User: The target is an RNA polymerase subunit H/Rpb5 C-terminal domain-containing protein from unclassified Candidatus Micrarchaeota: MSEKNSEPTVHILVPKMEVASATDVEALCSKHGISIENLPRIRVTDHALIPIGPKVGDIIKVFRQSPTTGDESLYYRLVVE

The starting binder is an antibody Fv: VH: QVQLQQSGAELVKPGASVKLSCKASGYIFILFEIYWVKQRPGQGLEWIGEIEGLGGYSNFNEKFKSKATLTVDKSSSTAYMQLSSLTSEDSAVYYCTRQDDGHYWGQGTLVTVSA VL: DIQMTQSPASLSVSVGETVTITCRASENIYKNLAWYQQKQGKSPQLLVYAASKLADGVPSRFSGSGSGTQYSLKINSLQSEDFGSYYCQHEGFNILTFGGGTKLEIK

Structure prediction before any mutation:
């Protein structure tokens, strides 16, 4: 089933994203035993970030469903120049 | 140092399936995505899909949605791509790549589909 | 989806000449553009990222420029090792979009 002619469905497939709260960042780092510097980067000018408008240094929370369970998975990106 | 080491060349018959591997090292695998790219001889680069190492979410170029299946094995830091129902159009070099603020590419795997 | 139109498709030039390859995006990509060189039998090698930033180890005769929808790769004083294929790529999250490529051949 295609939604190619509707307004939002012509764009690229971009997962749901939002700026992570301080609480989210702390939980992430504690849970995985990592620091912010371990995170994958995303450039502040990335096309996917246009609707969000984040600042350099923000951490982006990415929402994706697991293909095996259907549950959403969480993934993070550090915004850089 | 980030490295992506791909499996060796495959010679397969039409109608068969093949499973290609991409072993990652030099970074925390579960935090990143692996992308797969096709290049037919003398042709350009064509995106197939991507898979995240943490949740296993996959996103595909619609052209390849029924052709390719992506999986990961977190314990070995390895991404896999299975290509099904092979035809001569599937003869190509297949790359894995990590695309973030870096641009890291595997060495490619040649797949030749021959009767 | 964002489309990348690369030109020319091929170019026949002599060592020492200056070459310009262009890439047009279907919408503003905010300088999120990479250039690759690919030699026969090898994986793509990054030349330029963020439209104009030279990757480590890339000779200064290579330069990238552009903004909005129009981008260029320039090669000054072409060397024999510069022959091969060149691709632009939109540096987007979650999706890779490539230009059609430019084959650079010895005249």
């Amino acid at each position: 089933m295609s939604e190619k002619n509707s307004e939002p469905t012509v764009h690229i497939l971009v997962p749901k994203m939002e700026v992570a709260s301080a609480t989210d960042v702390e939980a992430l780092c504690s849970k995985h035993g990592i620091s912010i510097e371990n995170l994958p980067r995303i450039r502040v000018t990335d096309h996917a970030l246009i609707p969000i408008g984040p600042k350099v240094g923000d951490i982006i929370k990415v929402f994706r469903q697991s293909p095996t369970t259907g549950d959403e998975s969480l993934y993070y990106r550090l915004v850089v120049e | 140092q980030v490295q992506l080491q791909q499996s060796g060349a495959e010679l397969v018959k039409p109608g068969a399936s093949v499973k290609l591997s991409c072993k990652a090292s030099g970074y925390i695998f579960i935090l990143f995505e692996i992308y797969w790219v096709k290049q037919r001889p003398g042709q350009g680069l064509e995106w197939i899909g991507e898979i995240e190492g943490l949740g296993g979410y996959s996103n595909f170029n619609e052209k390849f949605k029924s052709k390719a299946t992506l999986t990961v094995d977190k314990s070995s830091s390895t991404a896999y791509m299975q290509l099904s129902s092979l035809t001569s159009e599937d003869s190509a070099v297949y790359y894995c790549t990590r695309q973030d603020d870096g641009h890291y590419w595997g060495q490619g795997t040649l797949v030749t589909v021959s009767a | 989806d964002i489309q990348m139109t690369q030109s020319p498709a091929s170019l026949s030039v002599s060592v020492g000449e200056t070459v310009t390859i262009t890439c047009r995006a279907s919408e503003n990509i905010y300088k999120n553009l990479a250039w690759y060189q690919q030699k026969q039998g090898k994986s793509p090698q990054l030349l330029v990222y963020a439209a104009s930033k030279l990757a480590d180890g890339v000779p200064s005769r290579f330069s990238g420029s552009g903004s909005g929808t129009q981008y260029s790769l320039k090669i000054n004083s072409l060397q024999s090792e510069d022959f091969g294929s060149y691709y632009c790529q939109h540096e987007g999250f979650n999706i890779l979009t490539f230009g059609g490529g430019t084959k650079l051949e010895i005249k």

Where do they meet?

Expert: The heavy chain faces target I34, N38 and P40, and the strands carrying R64, S73 and R77. The light chain covers a largely hydrophobic patch around target P15, M17 and A48. All structures and binding outcomes here are computed, and none has been tested experimentally. Numbering is sequential along each chain. Binder residues are marked heavy or light, and unmarked ones are the target's.

User: Heavy I28 lies against I34 and N38, heavy E52 hydrogen-bonds to S73, and heavy Y57 rests on R64 and Q65. Does heavy I28Y + E52R + Y57Q weaken or strengthen the predicted grip?

Expert: It weakens it greatly, and the mutant has no reliable pose. An arginine near R64 or the lost aromatic ring could be responsible, but the mutations can't be separated.

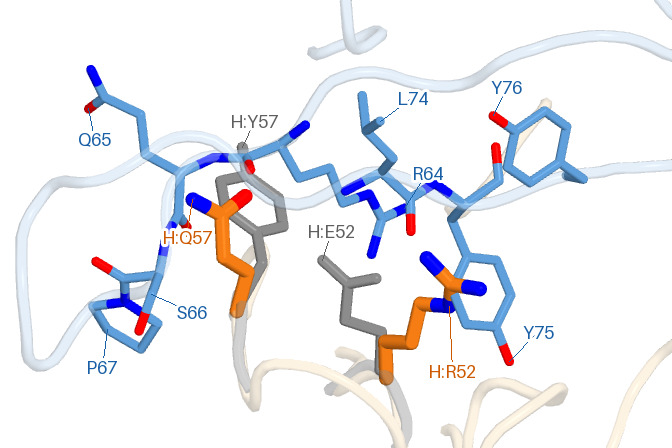
Heavy Y57Q + E52R laid onto the parent's pose near R64 and Q65, with old side chains gray, new ones orange and target residues blue. Only one of the repeated predictions is pictured each time, with dashes for its possible hydrogen bonds; the text counts only contacts that most of the models share.

User: Light G92, in CDR-L3, only grazes D46. What does light G92H do to binding?

Expert: Predicted binding strength decreases. The histidine reaches H47 and A48, so contacts alone don't explain the loss. The loop may need glycine's flexibility or small size.

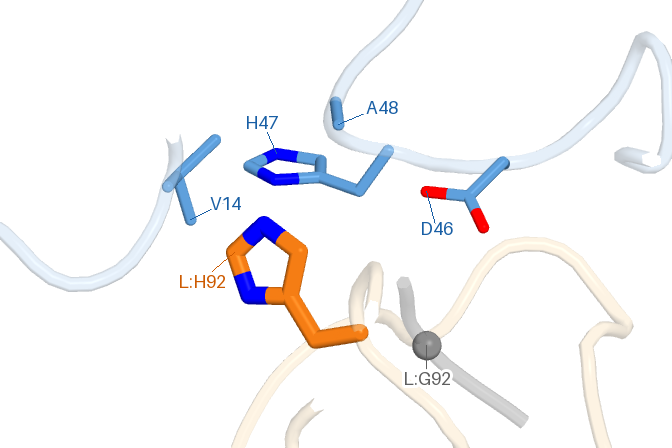
Light G92H beside D46, H47 and A48.

User: Heavy F32 sits on P40, heavy E52 bonds to S73, and light E91 brushes R43 and D46. Is heavy F32L + E52I + light E91D an improvement over the parent?

Expert: No, it's predicted to be a large step backward, with no trustworthy placement. Losing both a ring against proline and a polar partner for serine may contribute.

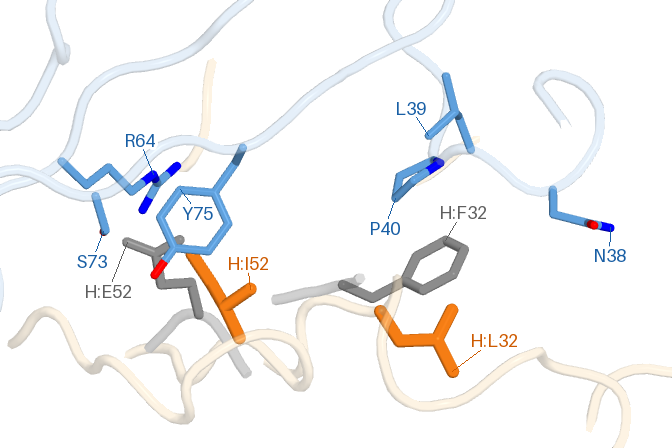
Heavy E52I + F32L near P40, R64 and S73.

User: Heavy I30 skims H32, heavy L31 contacts I34 and N38, and light framework Y49 just reaches R43. Would heavy I30V + L31F + light Y49F be a gain or a loss?

Expert: A predicted loss, and the pose is uncertain. Heavy L31 has the most contact of the three, so phenylalanine may fit poorly there.

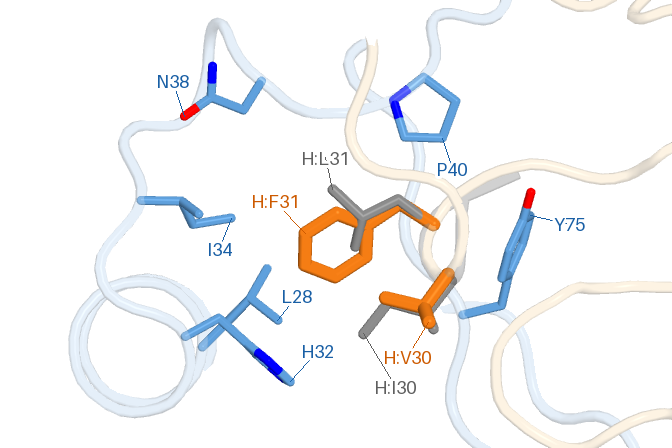
Heavy L31F + I30V near H32, I34 and N38.

User: Heavy L31 meets I34 and N38, while R64 takes a salt bridge from heavy E50 and a hydrogen bond from light N94. How does heavy L31T + E50Q + light N94Y bind compared with the parent?

Expert: Far more weakly in the prediction, with no settled pose. Two partners of R64 change at once and a hydrophobic side chain shrinks, and either could be costly.

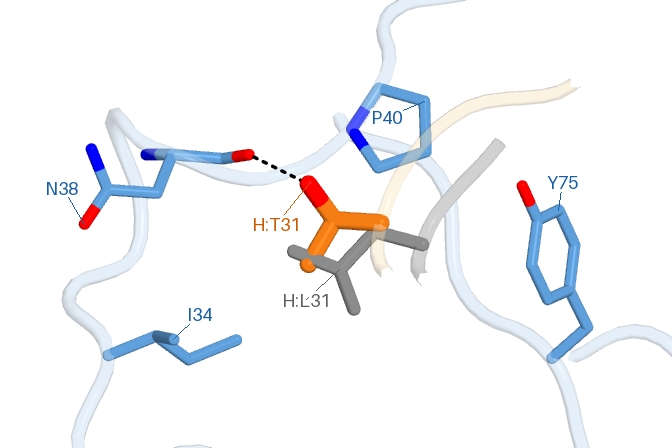
Heavy L31T near I34 and N38.

User: Heavy E33 forms salt bridges with R64 and R77, heavy D101 lies against R41, and heavy L31 against I34 and N38. Is complex formation favored by heavy L31F + E33D + D101R?

Expert: It's predicted to be disfavored, and the geometry is unresolved. Arginine beside R41 could be repelled, and heavy L31F appears in a second losing mutant, though neither is isolated.

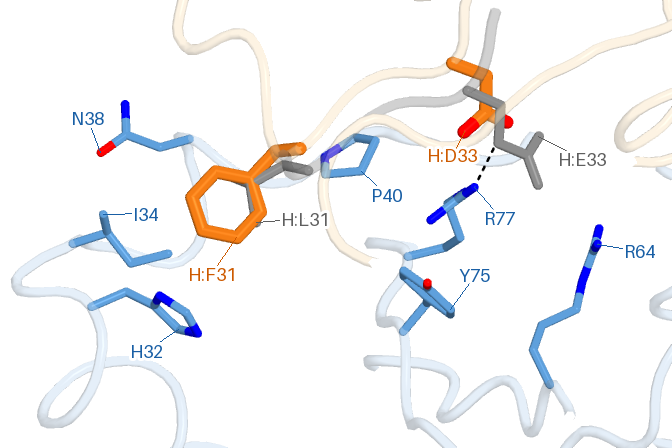
Heavy L31F + E33D near I34, R64 and R77.

User: Heavy F32 covers P40, light H90 grazes H47, and light F93 nestles among P15, M17, I42, A48, V62 and R77. Does heavy F32D + light H90I + F93N strengthen or weaken the grip?

Expert: It sharply weakens the predicted grip, leaving no dependable pose. Two aromatic rings on largely nonpolar surfaces become small polar groups, which probably sacrifices hydrophobic burial.

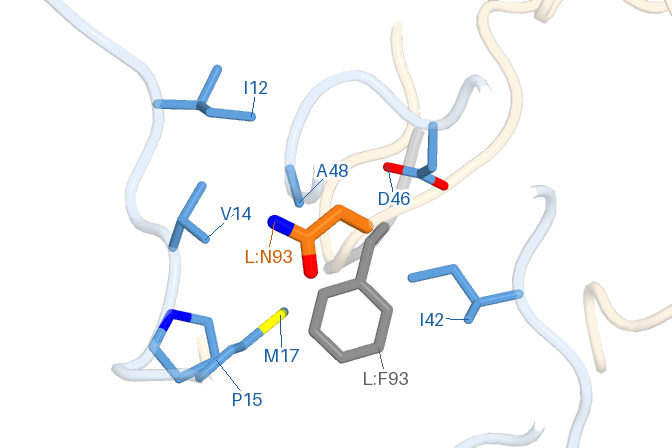
Light F93N laid onto the parent's pose near P15, M17 and I42.

User: Heavy Y57 rests on R64 and Q65, light E91 is at the edge of R43 and D46, and light I95 touches L13. What is the impact of heavy Y57K + light E91L + I95R?

Expert: Computed binding strength falls steeply, and the binder can't be placed with confidence. All three mutations make it more positive, which may suit this arginine-rich site badly.

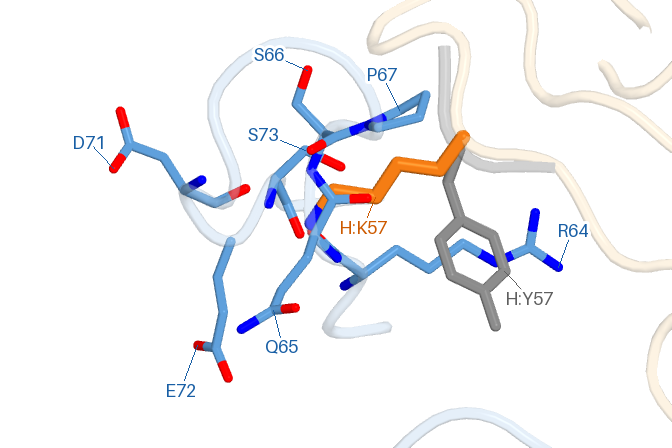
Heavy Y57K laid onto the parent's pose near R64, Q65 and S66.

User: Heavy I28 contacts I34 and N38, heavy F32 contacts P40, and light N94 bonds to R64. Does heavy I28H + F32I + light N94L improve on the parent?

Expert: No, it's a predicted step backward, with a doubtful pose. Leucine's side chain can't hydrogen-bond to R64, though the heavy mutations may matter as much.

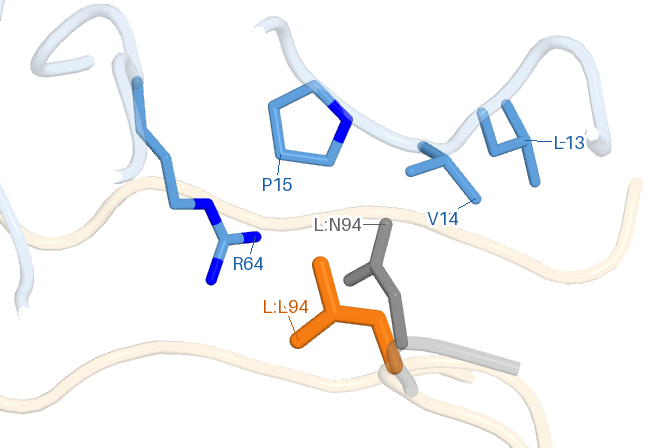
Light N94L near L13, P15 and R64.

User: Heavy L54, in CDR-H2, has only glancing contact with H32 and L74. Is heavy L54F a gain or a loss?

Expert: A predicted gain, and this mutant becomes the parent. The phenylalanine lies against E72 and L74, probably because it spans a gap that leucine leaves open.

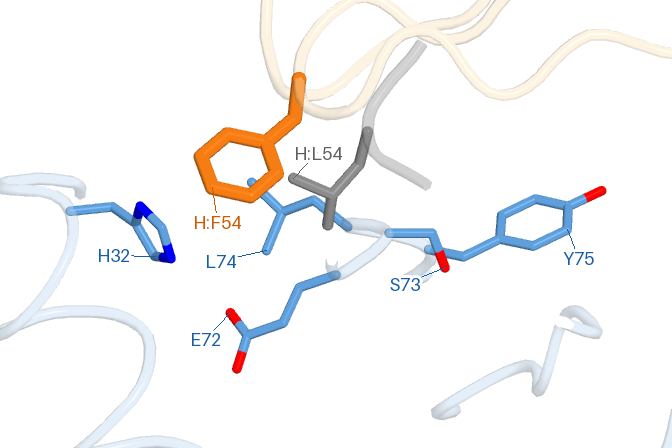
Heavy L54F near H32, E72 and L74.

User: Heavy E33 pairs with R64 and R77 and touches Y75. Heavy S58 has no lasting contact, and light Y30 meets H47 and I50. How does heavy E33D + S58K + light Y30F compare?

Expert: It's predicted to bind more tightly, so all three carry forward. Heavy K58 makes backbone hydrogen bonds with S66, T69 and D71, plus a salt bridge to D71. Heavy D33 keeps R64 and Y75 but loses R77, and light F30 keeps only H47.

The pose also shifts: heavy Y57 gains D71, heavy F54 leaves L74, and light E91 loses a salt bridge to R43. The lysine's new bonds are a plausible cause, but it isn't tested alone.

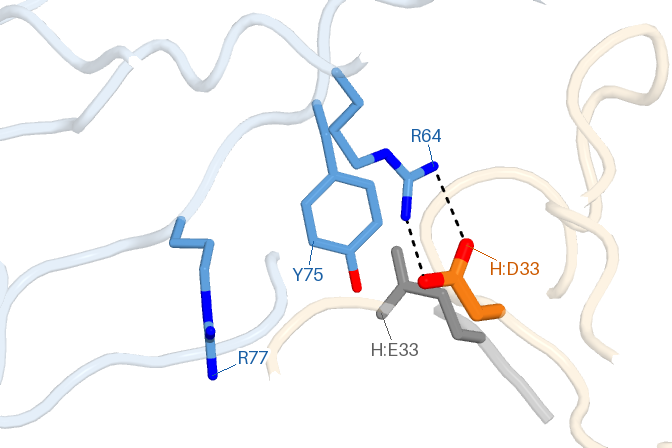
Heavy E33D near R64, Y75 and R77.

User: Heavy D100, in CDR-H3, is just within reach of P40 and R77. Does heavy D100N favor or disfavor the complex?

Expert: It disfavors it in the prediction. The asparagine touches P40 and bonds to the backbone of R41, while heavy D101 gains a salt bridge to R41. Those additions don't explain a loss, but negative charge near R77 may be worth more.

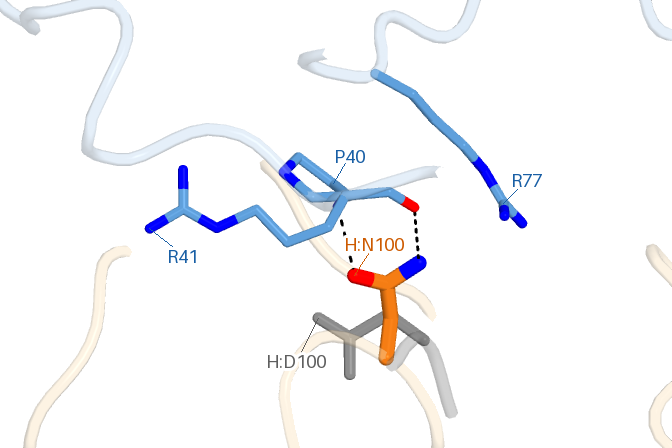
Heavy D100N near P40, R41 and R77.

User: Heavy Y57 now spans R64 to S66 and D71 to S73. Light F30 touches H47, and light F93 touches P15, M17 and A48. Does heavy Y57E + light F30S + F93Y weaken or strengthen the grip?

Expert: The modelled grip is much weaker, and no convincing pose emerges. Glutamate replaces a broad ring with a charge near D71 and E72. Burying a hydroxyl at light 93 might also hurt.

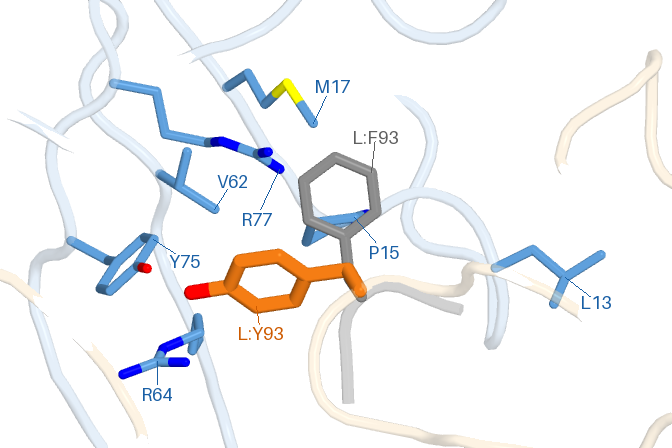
Light F93Y laid onto the parent's pose near P15, M17 and V62.

User: Heavy I28 lies on I34 and N38, heavy F54 now on H32, and light F93 on P15, M17 and A48. How does heavy I28Y + F54G + light F93W affect binding?

Expert: Predicted binding strength increases, making this the parent. Light W93 keeps those three contacts and adds V14, I42, V62 and R77. Heavy Y28 holds I34 and N38, heavy G54 makes no steady contact, and heavy Y57 loses E72. Tryptophan filling the hydrophobic patch is the likeliest reason, though it isn't isolated. The ring at heavy 54 appears dispensable in this combination.

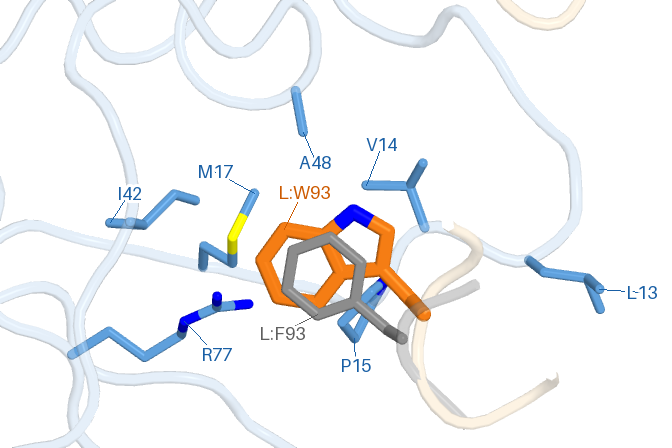
Light F93W among V14, P15, M17 and I42.

User: Light F30, in CDR-L1, leans on H47. Is light F30I an improvement?

Expert: No, it's predicted to be on par, so the parent stays. Isoleucine keeps the H47 contact and adds a backbone hydrogen bond to it, suggesting that a ring isn't essential here.

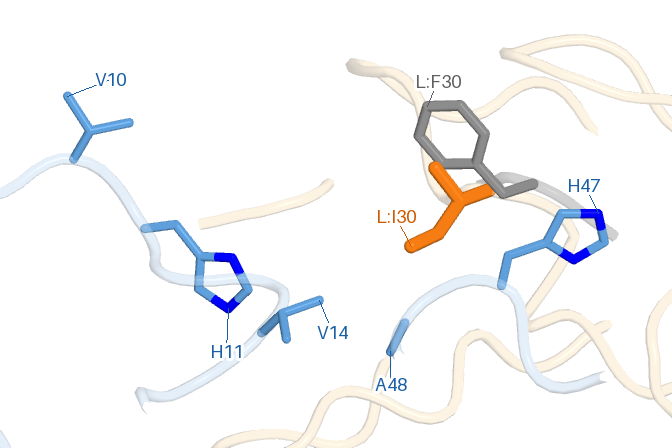
Light F30I near V14 and H47.

User: Heavy G56 brushes D71 and E72, heavy Y57 covers R64, Q65, S66, D71 and S73, and light F30 meets H47. Would heavy G56A + Y57N + light F30L be a gain or a loss?

Expert: A large predicted loss. Heavy N57 retains only S66 and a hydrogen bond to S73, heavy A56 has no steady partner, and light L30 grazes V14 and H47. Heavy E50 gains a salt bridge to R64, but heavy K58 loses its bonds to T69 and D71. The tyrosine, the glycine or both may hold CDR-H2 in place.

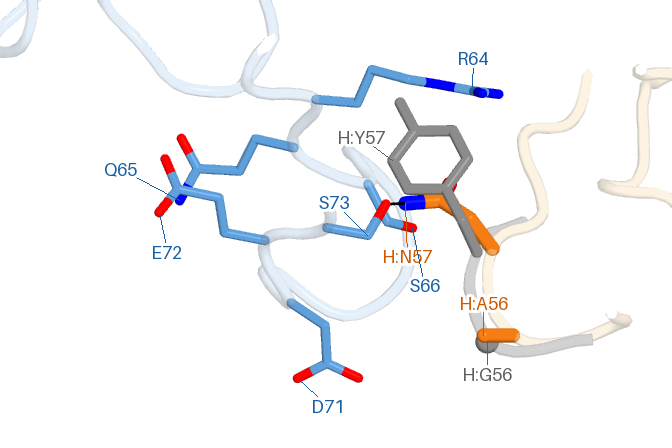
Heavy Y57N + G56A near S66, D71 and S73.

User: Heavy F32, in CDR-H1, rests on L39 and P40. How does heavy F32P bind relative to the parent?

Expert: Much more weakly, by prediction. Proline makes no lasting target contact, and a new salt bridge from heavy E50 to R64 doesn't compensate. This single mutation suggests the ring matters, although proline may also distort the loop.

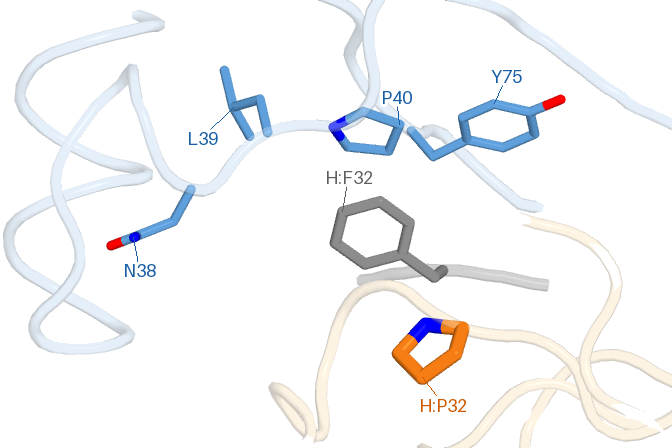
Heavy F32P near L39 and P40.

User: Heavy Y28 touches I34 and N38, heavy Y57 covers R64, Q65, S66, D71 and S73, and light F30 touches H47. Is complex formation favored by heavy Y28E + Y57D + light F30L?

Expert: It's strongly disfavored in the prediction. Heavy E28 keeps only N38, heavy D57 only a hydrogen bond to S73, and light L30 moves to V14. The pose shifts, and heavy N59 gains P67, but heavy F32 loses L39, heavy E52 its salt bridge to R64, and heavy K58 its bond to T69. Small acids probably can't replace the tyrosines' broad packing.

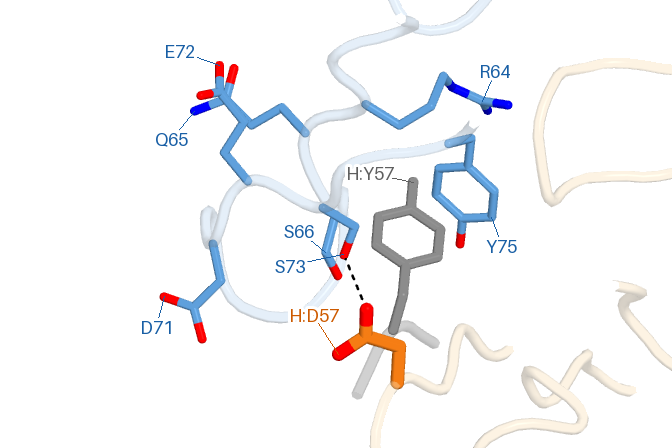
Heavy Y57D near R64, D71 and S73.

User: Which design is best overall?

Expert: The one with heavy I28Y + E33D + L54G + S58K + light Y30F + F93W: VH: QVQLQQSGAELVKPGASVKLSCKASGYYFILFDIYWVKQRPGQGLEWIGEIEGGGGYKNFNEKFKSKATLTVDKSSSTAYMQLSSLTSEDSAVYYCTRQDDGHYWGQGTLVTVSA VL: DIQMTQSPASLSVSVGETVTITCRASENIFKNLAWYQQKQGKSPQLLVYAASKLADGVPSRFSGSGSGTQYSLKINSLQSEDFGSYYCQHEGWNILTFGGGTKLEIK

It's predicted to bind far better than the start, with a confidently modelled interface.

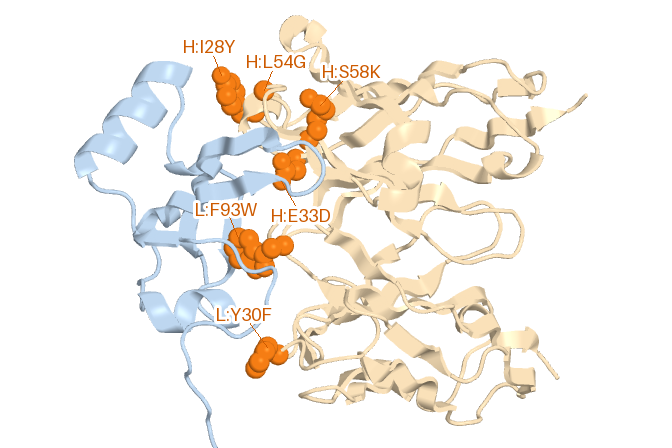
The final complex, with the target pale blue, the binder pale orange and side chains that differ from the start as orange spheres.

User: So what does this target want from a binder?

Expert: The predictions favor three aromatic anchors: light W93 in the patch around P15, M17 and I42, heavy F32 on L39 and P40, and heavy Y57 across R64 to S66, D71 and S73. Every mutant replacing heavy Y57 fares far worse, though always alongside other mutations.

They also favor matched charges, with heavy D33 and E52 at R64, heavy D100 kept acidic, and heavy K58 at D71. Beside that lysine, heavy N59, F60, E62 and K65 meet the target's S66 to T69 stretch. Hydrophobic side chains suit the edges, with heavy Y28 and L31 on I34 and light I95 on L13. Light 30 accepts phenylalanine or isoleucine, and heavy 54 can be glycine in the final combination.

The predictions argue against small or polar replacements for the anchors, histidine in place of light G92 and, more tentatively, positive charge facing the target's arginines.